A tryptophan on a helix of the target, a DUF2383 domain-containing protein from an unclassified Aquimarina, was the landmark of the site. Leucines and a phenylalanine lay around it, with lysines nearby and a glycine-rich loop leading into the helix. Structures and binding outcomes here were all computed, not measured.

Target sequence: MDIVTDKMYEELKDILEKNVDAVKGYRKAAEHTDHPGLKSYFEKKSIERSEFNAQLRDQVIATYPDFHEGGGSTKGSLHRAWMDLKSLFSANDPDTMLAESIKGDKAAIKEYDDLIQNKQLSPHLRNLLLTQRTKIQDDIRQNDSLENM

Starting binder, 92 residues in three helices: SEAERIYKKLVKAGDKLLKEVNDFIDKQYADGKASKRMHRDHKQLMKDFGKNFYSKAEKVKNEEITLKEVLDMMDDDMEKYYDRIDEIDKRN

Backbone model:
Amino acid sequence: MDIVTDKMYEELKDILEKNVDAVKGYRKAAEHTDHPGLKSYFEKKSIERSEFNAQLRDQVIATYPDFHEGGGSTKGSLHRAWMDLKSLFSANDPDTMLAESIKGDKAAIKEYDDLIQNKQLSPHLRNLLLTQRTKIQDDIRQNDSLENM
Amino acid sequence: SEAERIYKKLVKAGDKLLKEVNDFIDKQYADGKASKRMHRDHKQLMKDFGKNFYSKAEKVKNEEITLKEVLDMMDDDMEKYYDRIDEIDKRN
């Protein structure tokens, strides 16, 4: 139905990998925060990004049935390991974790926007990306409330 | 001493971090998800990270800097390591 070109495949693969890093990163952040509201927010974000990836994976598998998304990136692995190290010394600051979350969400939106501008993108896939991108933007607006707590 | 206790804890934590990240890097290569060049460059980056971290841990042992200072300095350095990874991944 929707055909994923080789060029779209590489761009989707990048977003899928970033979403894997986001799932793992938000889960780790939730693990290392004691603030109940912030913990719940990070848990929700992890689940949201996992659902985004499931939806995008379904599009890729239609053309590339042997597709296996990666377990994330070296950058994500280092970031999570650094959070773990800091937790041994009670050094994960909630404000810093939230600020890093906002920075990561803005970077994700840029990646989504770059792909959404692709003229060869099917209407279905474009709408899916727009929906996911909009949800990430809504999360950033919610973060403004959490930062003021 | 307190400095030596903190040093030993830092070294143990650094060892765990390096093992976890290097295991990921090695698995990416074994799974065909990283080129030979990408694998080499990621491994070198982690070697550089370790040298920097353990050098600062030694300074805690010698009471030249505090635990807080090591963690703050490493936090400042993290963006540089993330940027290097981005460059390695872009080239490959």

The binder's first helix ran along the site from the target's Phe89 to the loop at Gly72. The second met the target's Thr74, Leu78, Trp82 and Leu85, and the third combined nonpolar contacts with salt bridges to lysines. Each variant was compared with the parent, the best design up to that point. All replacements were in the binder.

In this binder, Leu10→Asn + Phe24→Thr + Asp86→Lys reduced predicted binding. Leu10, in the first helix, had rested on the target's Phe89, which asparagine only grazed. Phe24 had covered the target's Gly72 to Thr74 and Ser77, whereas threonine reached just Ser77, with a hydrogen bond. Reversing the charge of Asp86, in the third helix, removed the salt bridge to target Lys75. The pose shifted, and any of these losses could have contributed.

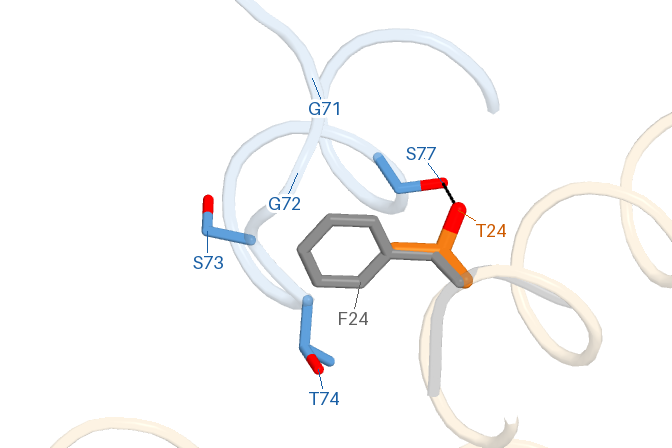
Phe24→Thr beside target Gly71 to Thr74 and Ser77, with the old binder laid onto the new pose, the old side chain gray, the new one orange and target residues blue. The close-ups each come from a single predicted structure, whose polar contacts are dashed; some don't hold up in repeat predictions, and the text doesn't count them.

The effect of Leu17→Gln + Met46→Ala + Ile85→Leu on predicted binding was strongly negative. In the parent, Leu17 had lain against the target's Ala81, Trp82 and Leu85, Met46 against its Leu78, and Ile85 against its Thr74 and Lys75. The variant could not be placed reliably, so its contacts were unknown. A polar amide and a shortened side chain plausibly suited this oily surface poorly.

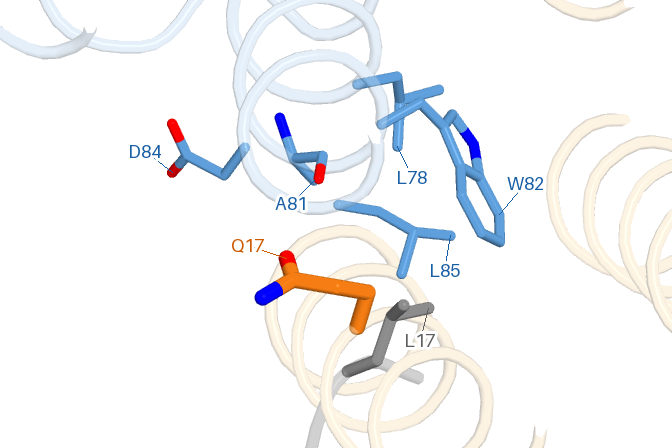
Leu17→Gln near target Leu78, Ala81, Trp82, Asp84 and Leu85.

With Ile25→Leu + Leu67→Phe, the binder was expected to bind about as tightly. Both stayed nonpolar and kept their target partners, Thr74 and Phe89 respectively. Binder His42 lost its hydrogen bond to target Thr74 at no evident net cost.

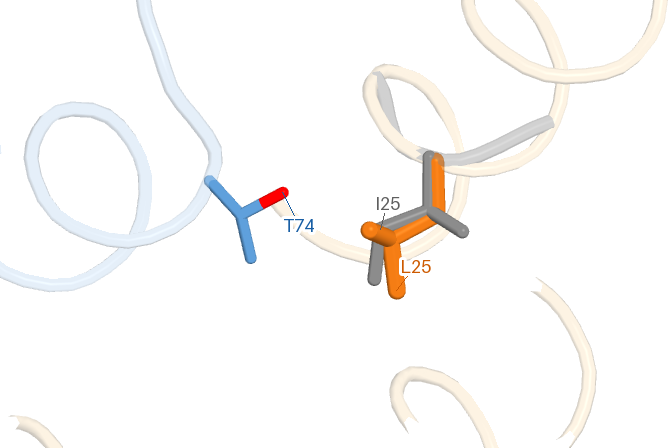
Ile25→Leu beside target Thr74.

Lys9→Asn + Leu17→Ile + Tyr82→Arg weakened predicted binding. Asparagine lost the hydrogen bond that Lys9 had made to the backbone of target Leu88, while isoleucine kept the partners of Leu17. Tyr82, in the third helix, had spanned the target's Lys75, Leu78 and His79. Arginine met only Lys75, a like charge, and may have been a poor substitute for the ring.

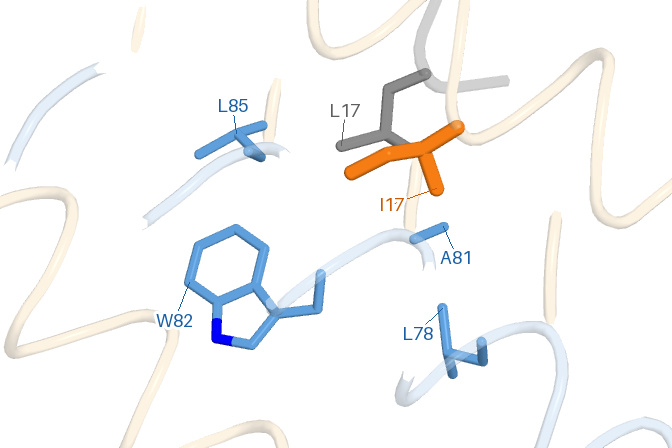
Leu17→Ile among target Leu78, Ala81, Trp82 and Leu85.

The effect of Leu17→Phe + Phe24→Leu + Leu71→Ile on computed binding was negative. Phe17 added target Leu78 to its contacts, but Leu24 left the target's loop and retained only Ser77. Position 71, in the third helix, moved from target Phe89 to Lys86, and binder Glu79 lost its salt bridge to target Lys103. Thinner coverage at the ends of the site may have outweighed the gains.

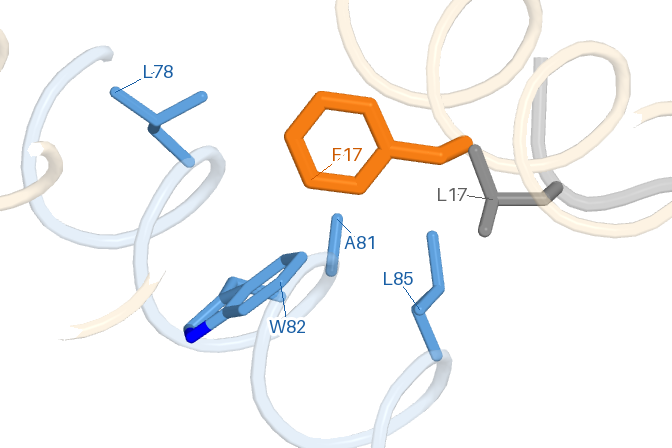
Leu17→Phe among target Leu78, Ala81, Trp82 and Leu85.

With Glu4→Val + Lys27→Gln + Lys90→Ala, the binder was expected to bind more tightly. None of these positions, in the first and third helices, touched the target steadily before or after, so contacts did not explain the gain. This variant became the parent.

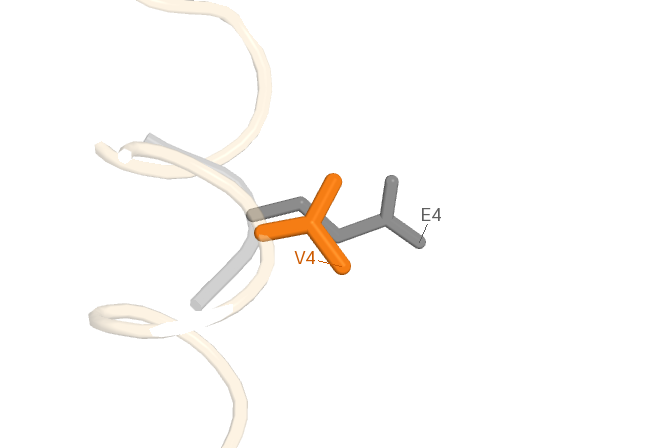
Glu4→Val, with no target residue close enough to draw.

In this binder, Glu20→Thr + Glu69→Gln left predicted binding about the same. Glu20, in the first helix, had sat near the like charge of target Asp84, and threonine merely brushed target Ser77. Position 69 stayed off the interface. Removing the apparent repulsion brought no clear benefit, and the parent was kept.

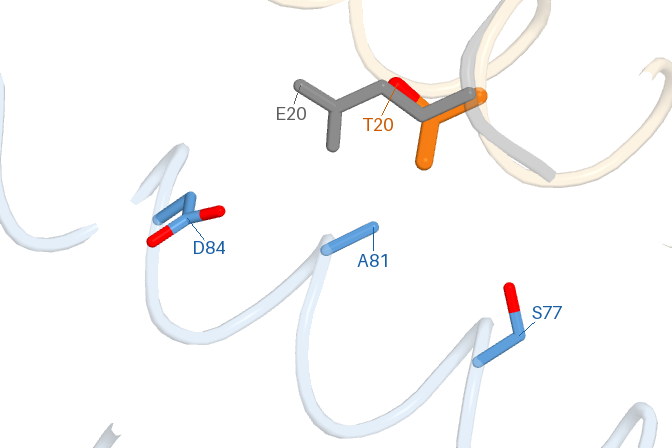
Glu20→Thr near target Ser77, Ala81 and Asp84.

The effect of Phe53→Ile + Glu79→Phe on predicted binding was neutral. Phe53, in the second helix, had leaned on the target's Trp82 and Leu85, which isoleucine hardly reached. Phe79 gave up the salt bridge to target Lys103 and found no steady partner. Neither original interaction appeared essential.

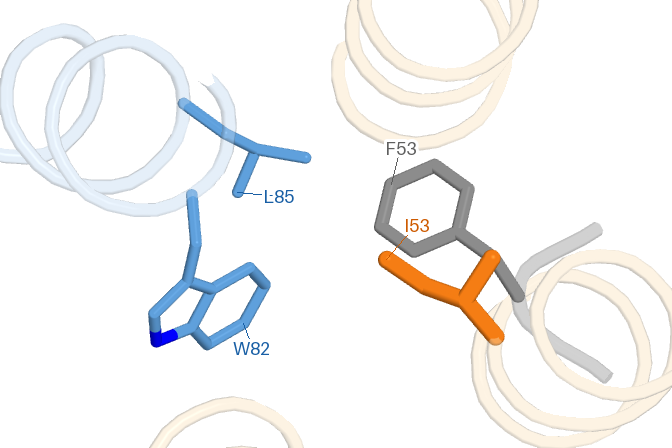
Phe53→Ile beside target Trp82 and Leu85.

With Ala13→Tyr + Met46→Asp + Ile85→Trp, the binder was expected to bind far less tightly, and no dependable pose emerged. Ala13 had faced target Leu85 and Ile85 had faced target Thr74 and Lys75, so large rings may have crowded both places. Aspartate put a charge where Met46 had met target Leu78. Both variants that replaced Met46 fared very poorly, but both also changed Ile85.

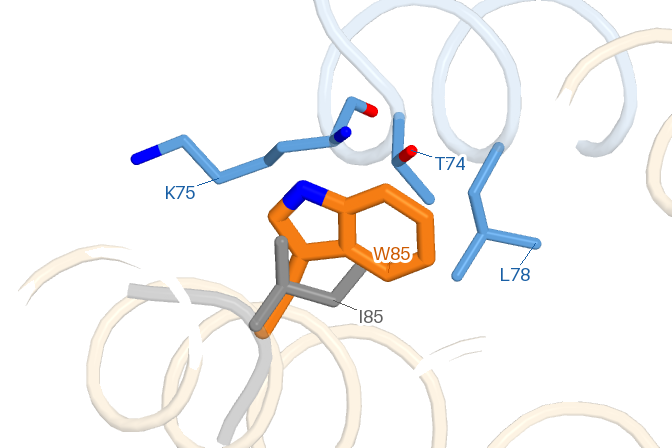
Ile85→Trp near target Thr74, Lys75 and Leu78, with the variant laid onto the earlier design's pose.

Leu71→Glu + Met74→Thr sharply reduced predicted binding. The new third-helix residues still touched the target's Phe89 and Trp82 respectively, but now offered a charge and a small polar group to aromatic rings. Binder Phe49 and Phe53 also lost contact with target Trp82, and binder Lys9 lost its hydrogen bond. The nonpolar enclosure of the tryptophan seemed to have loosened.

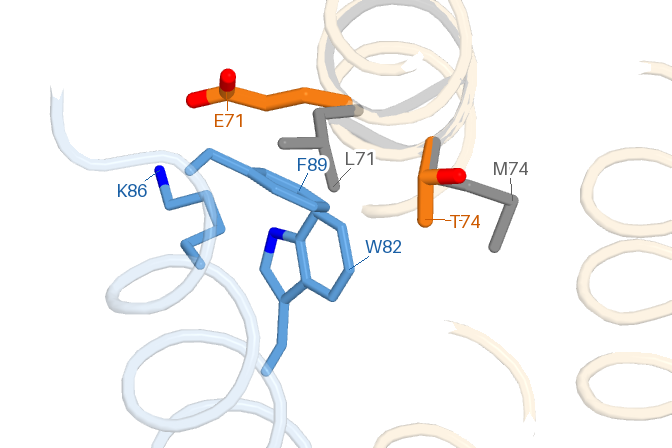
Leu71→Glu + Met74→Thr near target Trp82, Lys86 and Phe89, with the old binder laid onto the new pose.

The effect of Gln27→Lys + Leu71→Phe + Ala90→Lys on computed binding was neutral. The restored lysines made no steady target contact. Phe71 kept target Phe89 and also reached Trp82, Leu85, Lys86 and Ala91. A larger nonpolar group evidently fitted, but the wider contact gave no net gain in this combination, and the parent stayed.

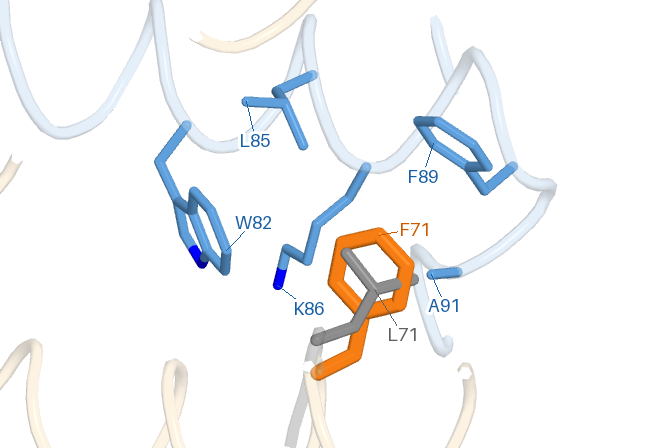
Leu71→Phe among target Trp82, Leu85, Lys86, Phe89 and Ala91.

With Phe53→Met + Tyr82→Phe, the binder was expected to bind about as tightly. Met53 only skimmed target Leu85, again suggesting a tolerant position. Phe82 preserved the tyrosine's contacts with the target's Lys75, Leu78 and His79, so the hydroxyl appeared dispensable.

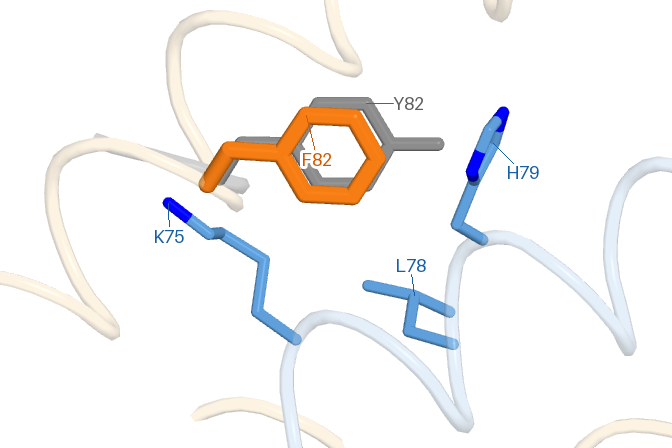
Tyr82→Phe against target Lys75, Leu78 and His79.

In this binder, Phe49→Trp + Met78→Tyr + Asp86→Lys greatly reduced predicted binding. Trp49 kept the phenylalanine's contacts with target Leu78 and Trp82. Met78, in the third helix, had shared those partners, but tyrosine left them and scarcely reached target Lys75 and His79. Binder Tyr82 lost target Leu78 and His79, and the salt bridge to target Lys75 disappeared again. Crowding at the center and the charge reversal were both plausible causes.

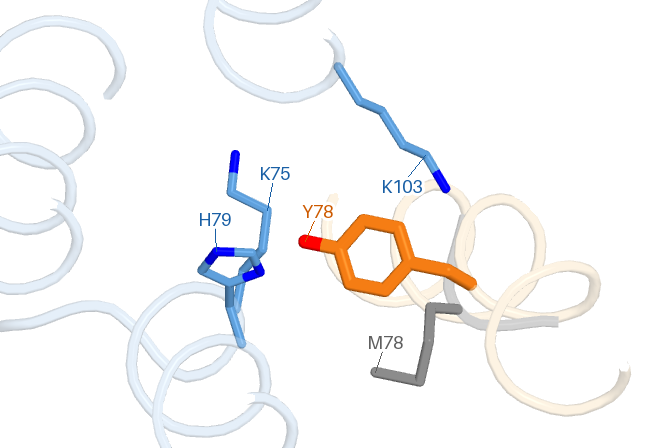
Met78→Tyr near target Lys75, His79 and Lys103, with the old binder laid onto the new pose.

The effect of Lys9→Phe + Gly14→Ala on predicted binding was neutral. Phe9 lost the hydrogen bond to target Leu88 but stayed against target Phe89, which binder Ala13 now also touched. Ala14, like the glycine, made only glancing contact with target Leu85. The hydrogen bond therefore seemed replaceable.

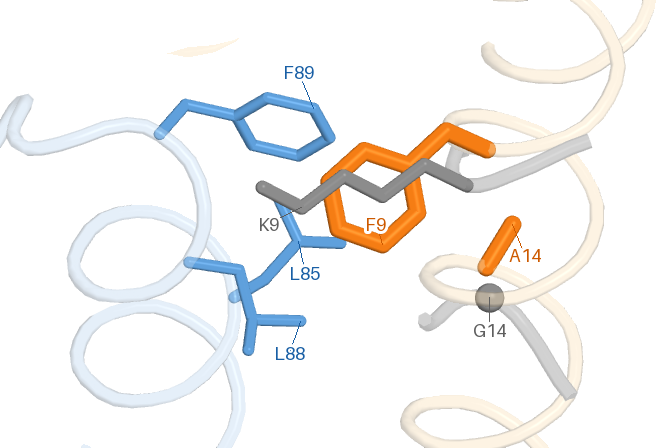
Lys9→Phe + Gly14→Ala near target Leu85, Leu88 and Phe89.

With Tyr29→Leu + His39→Leu, the binder was expected to bind more tightly. Neither position, in the first and second helices, contacted the target steadily before or after, but binder Gln28 gained a hydrogen bond to target Thr74. The leucines may have adjusted how the helices sat together, although that bond had also appeared in an earlier variant predicted to be weaker. This variant became the parent.

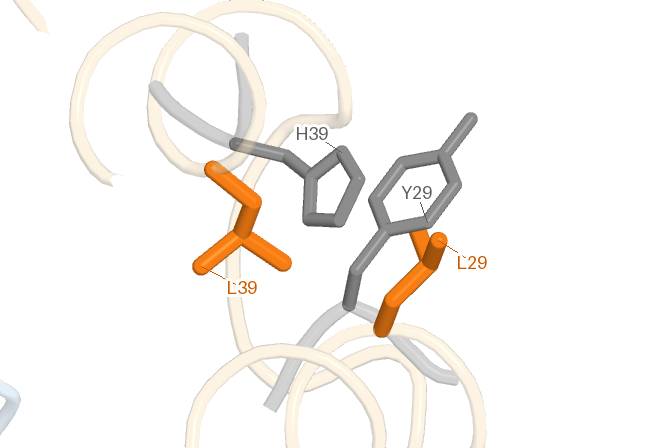
Tyr29→Leu + His39→Leu, with no target residue close enough to draw.

Leu10→Phe + Phe24→Met + Tyr82→Leu lowered predicted binding. Phe10 remained on target Phe89. Met24 still reached the target's loop but lost Thr74, and Leu82 lost target His79. Binder Leu17 and Phe49 also slipped off target Leu85 and Trp82 respectively. The flat rings at positions 24 and 82 may have covered the surface better than aliphatic chains did.

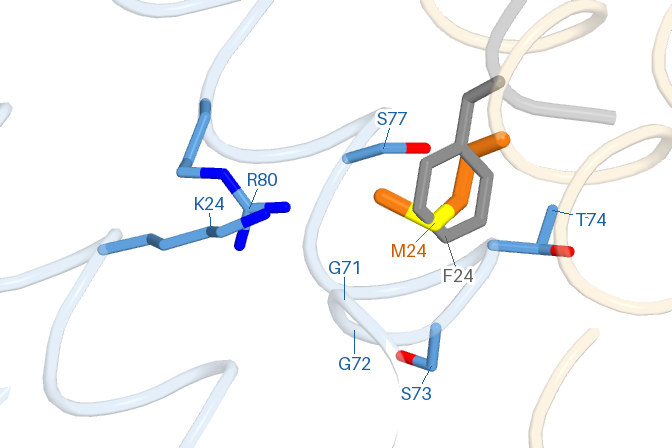
Phe24→Met beside target Gly71 to Thr74, Ser77 and Arg80.

The effect of Met38→Lys + Lys51→Arg + Met73→Gln on computed binding was neutral. These second- and third-helix positions had no lasting target contact in either form, which probably explained their tolerance of polar side chains.

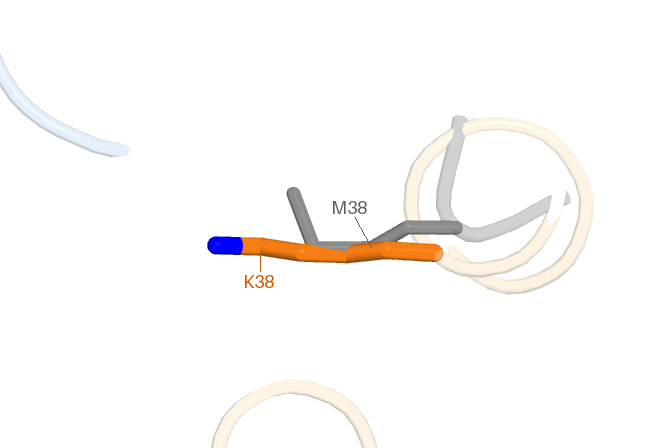
Met38→Lys, with no target residue close enough to draw.

With Ile6→Thr + Asp76→Lys, the binder was expected to bind about as tightly. Both positions, in the first and third helices, stayed clear of the interface, and the parent was retained.

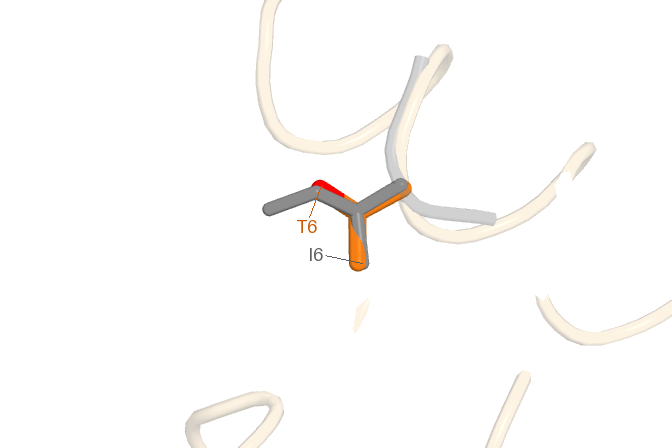
Ile6→Thr, with no target residue close enough to draw.

The best design overall carried Glu4→Val + Lys27→Gln + Tyr29→Leu + His39→Leu + Lys90→Ala, all outside the contact surface. It had a confidently modelled interface and was predicted to bind better than the starting binder.

Final sequence: SEAVRIYKKLVKAGDKLLKEVNDFIDQQLADGKASKRMLRDHKQLMKDFGKNFYSKAEKVKNEEITLKEVLDMMDDDMEKYYDRIDEIDARN

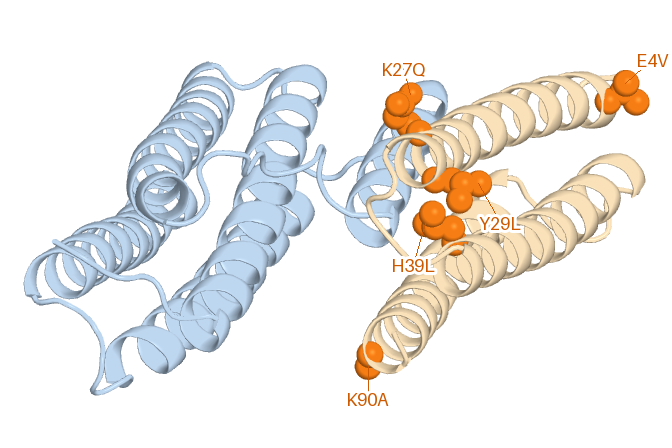
The final complex, with the target pale blue, the binder pale orange and the side chains that differ from the start as orange spheres.

The predictions favored a nonpolar cradle for the target's Leu78, Trp82 and Leu85, formed by binder Leu17, Met46, Phe49, Met74 and Met78, with a small residue at position 13. Target Phe89 was best met by leucine at binder position 10 and leucine or phenylalanine at 67 and 71. At the other end, they favored phenylalanine at position 24 over the target's loop, tyrosine or phenylalanine at 82 against target Lys75, Leu78 and His79, and isoleucine at 85. The best design also kept binder Asp75 and Asp86 paired with target Lys86 and Lys75 respectively.

Binder positions 9, 20, 25, 53 and 79 tolerated some change. The predictions argued against polar or charged groups in the cradle or against target Phe89, bulky rings at binder positions 13, 78 and 85, and positive charge facing target Lys75. Because replacements always came in groups, these preferences were inferences from combinations.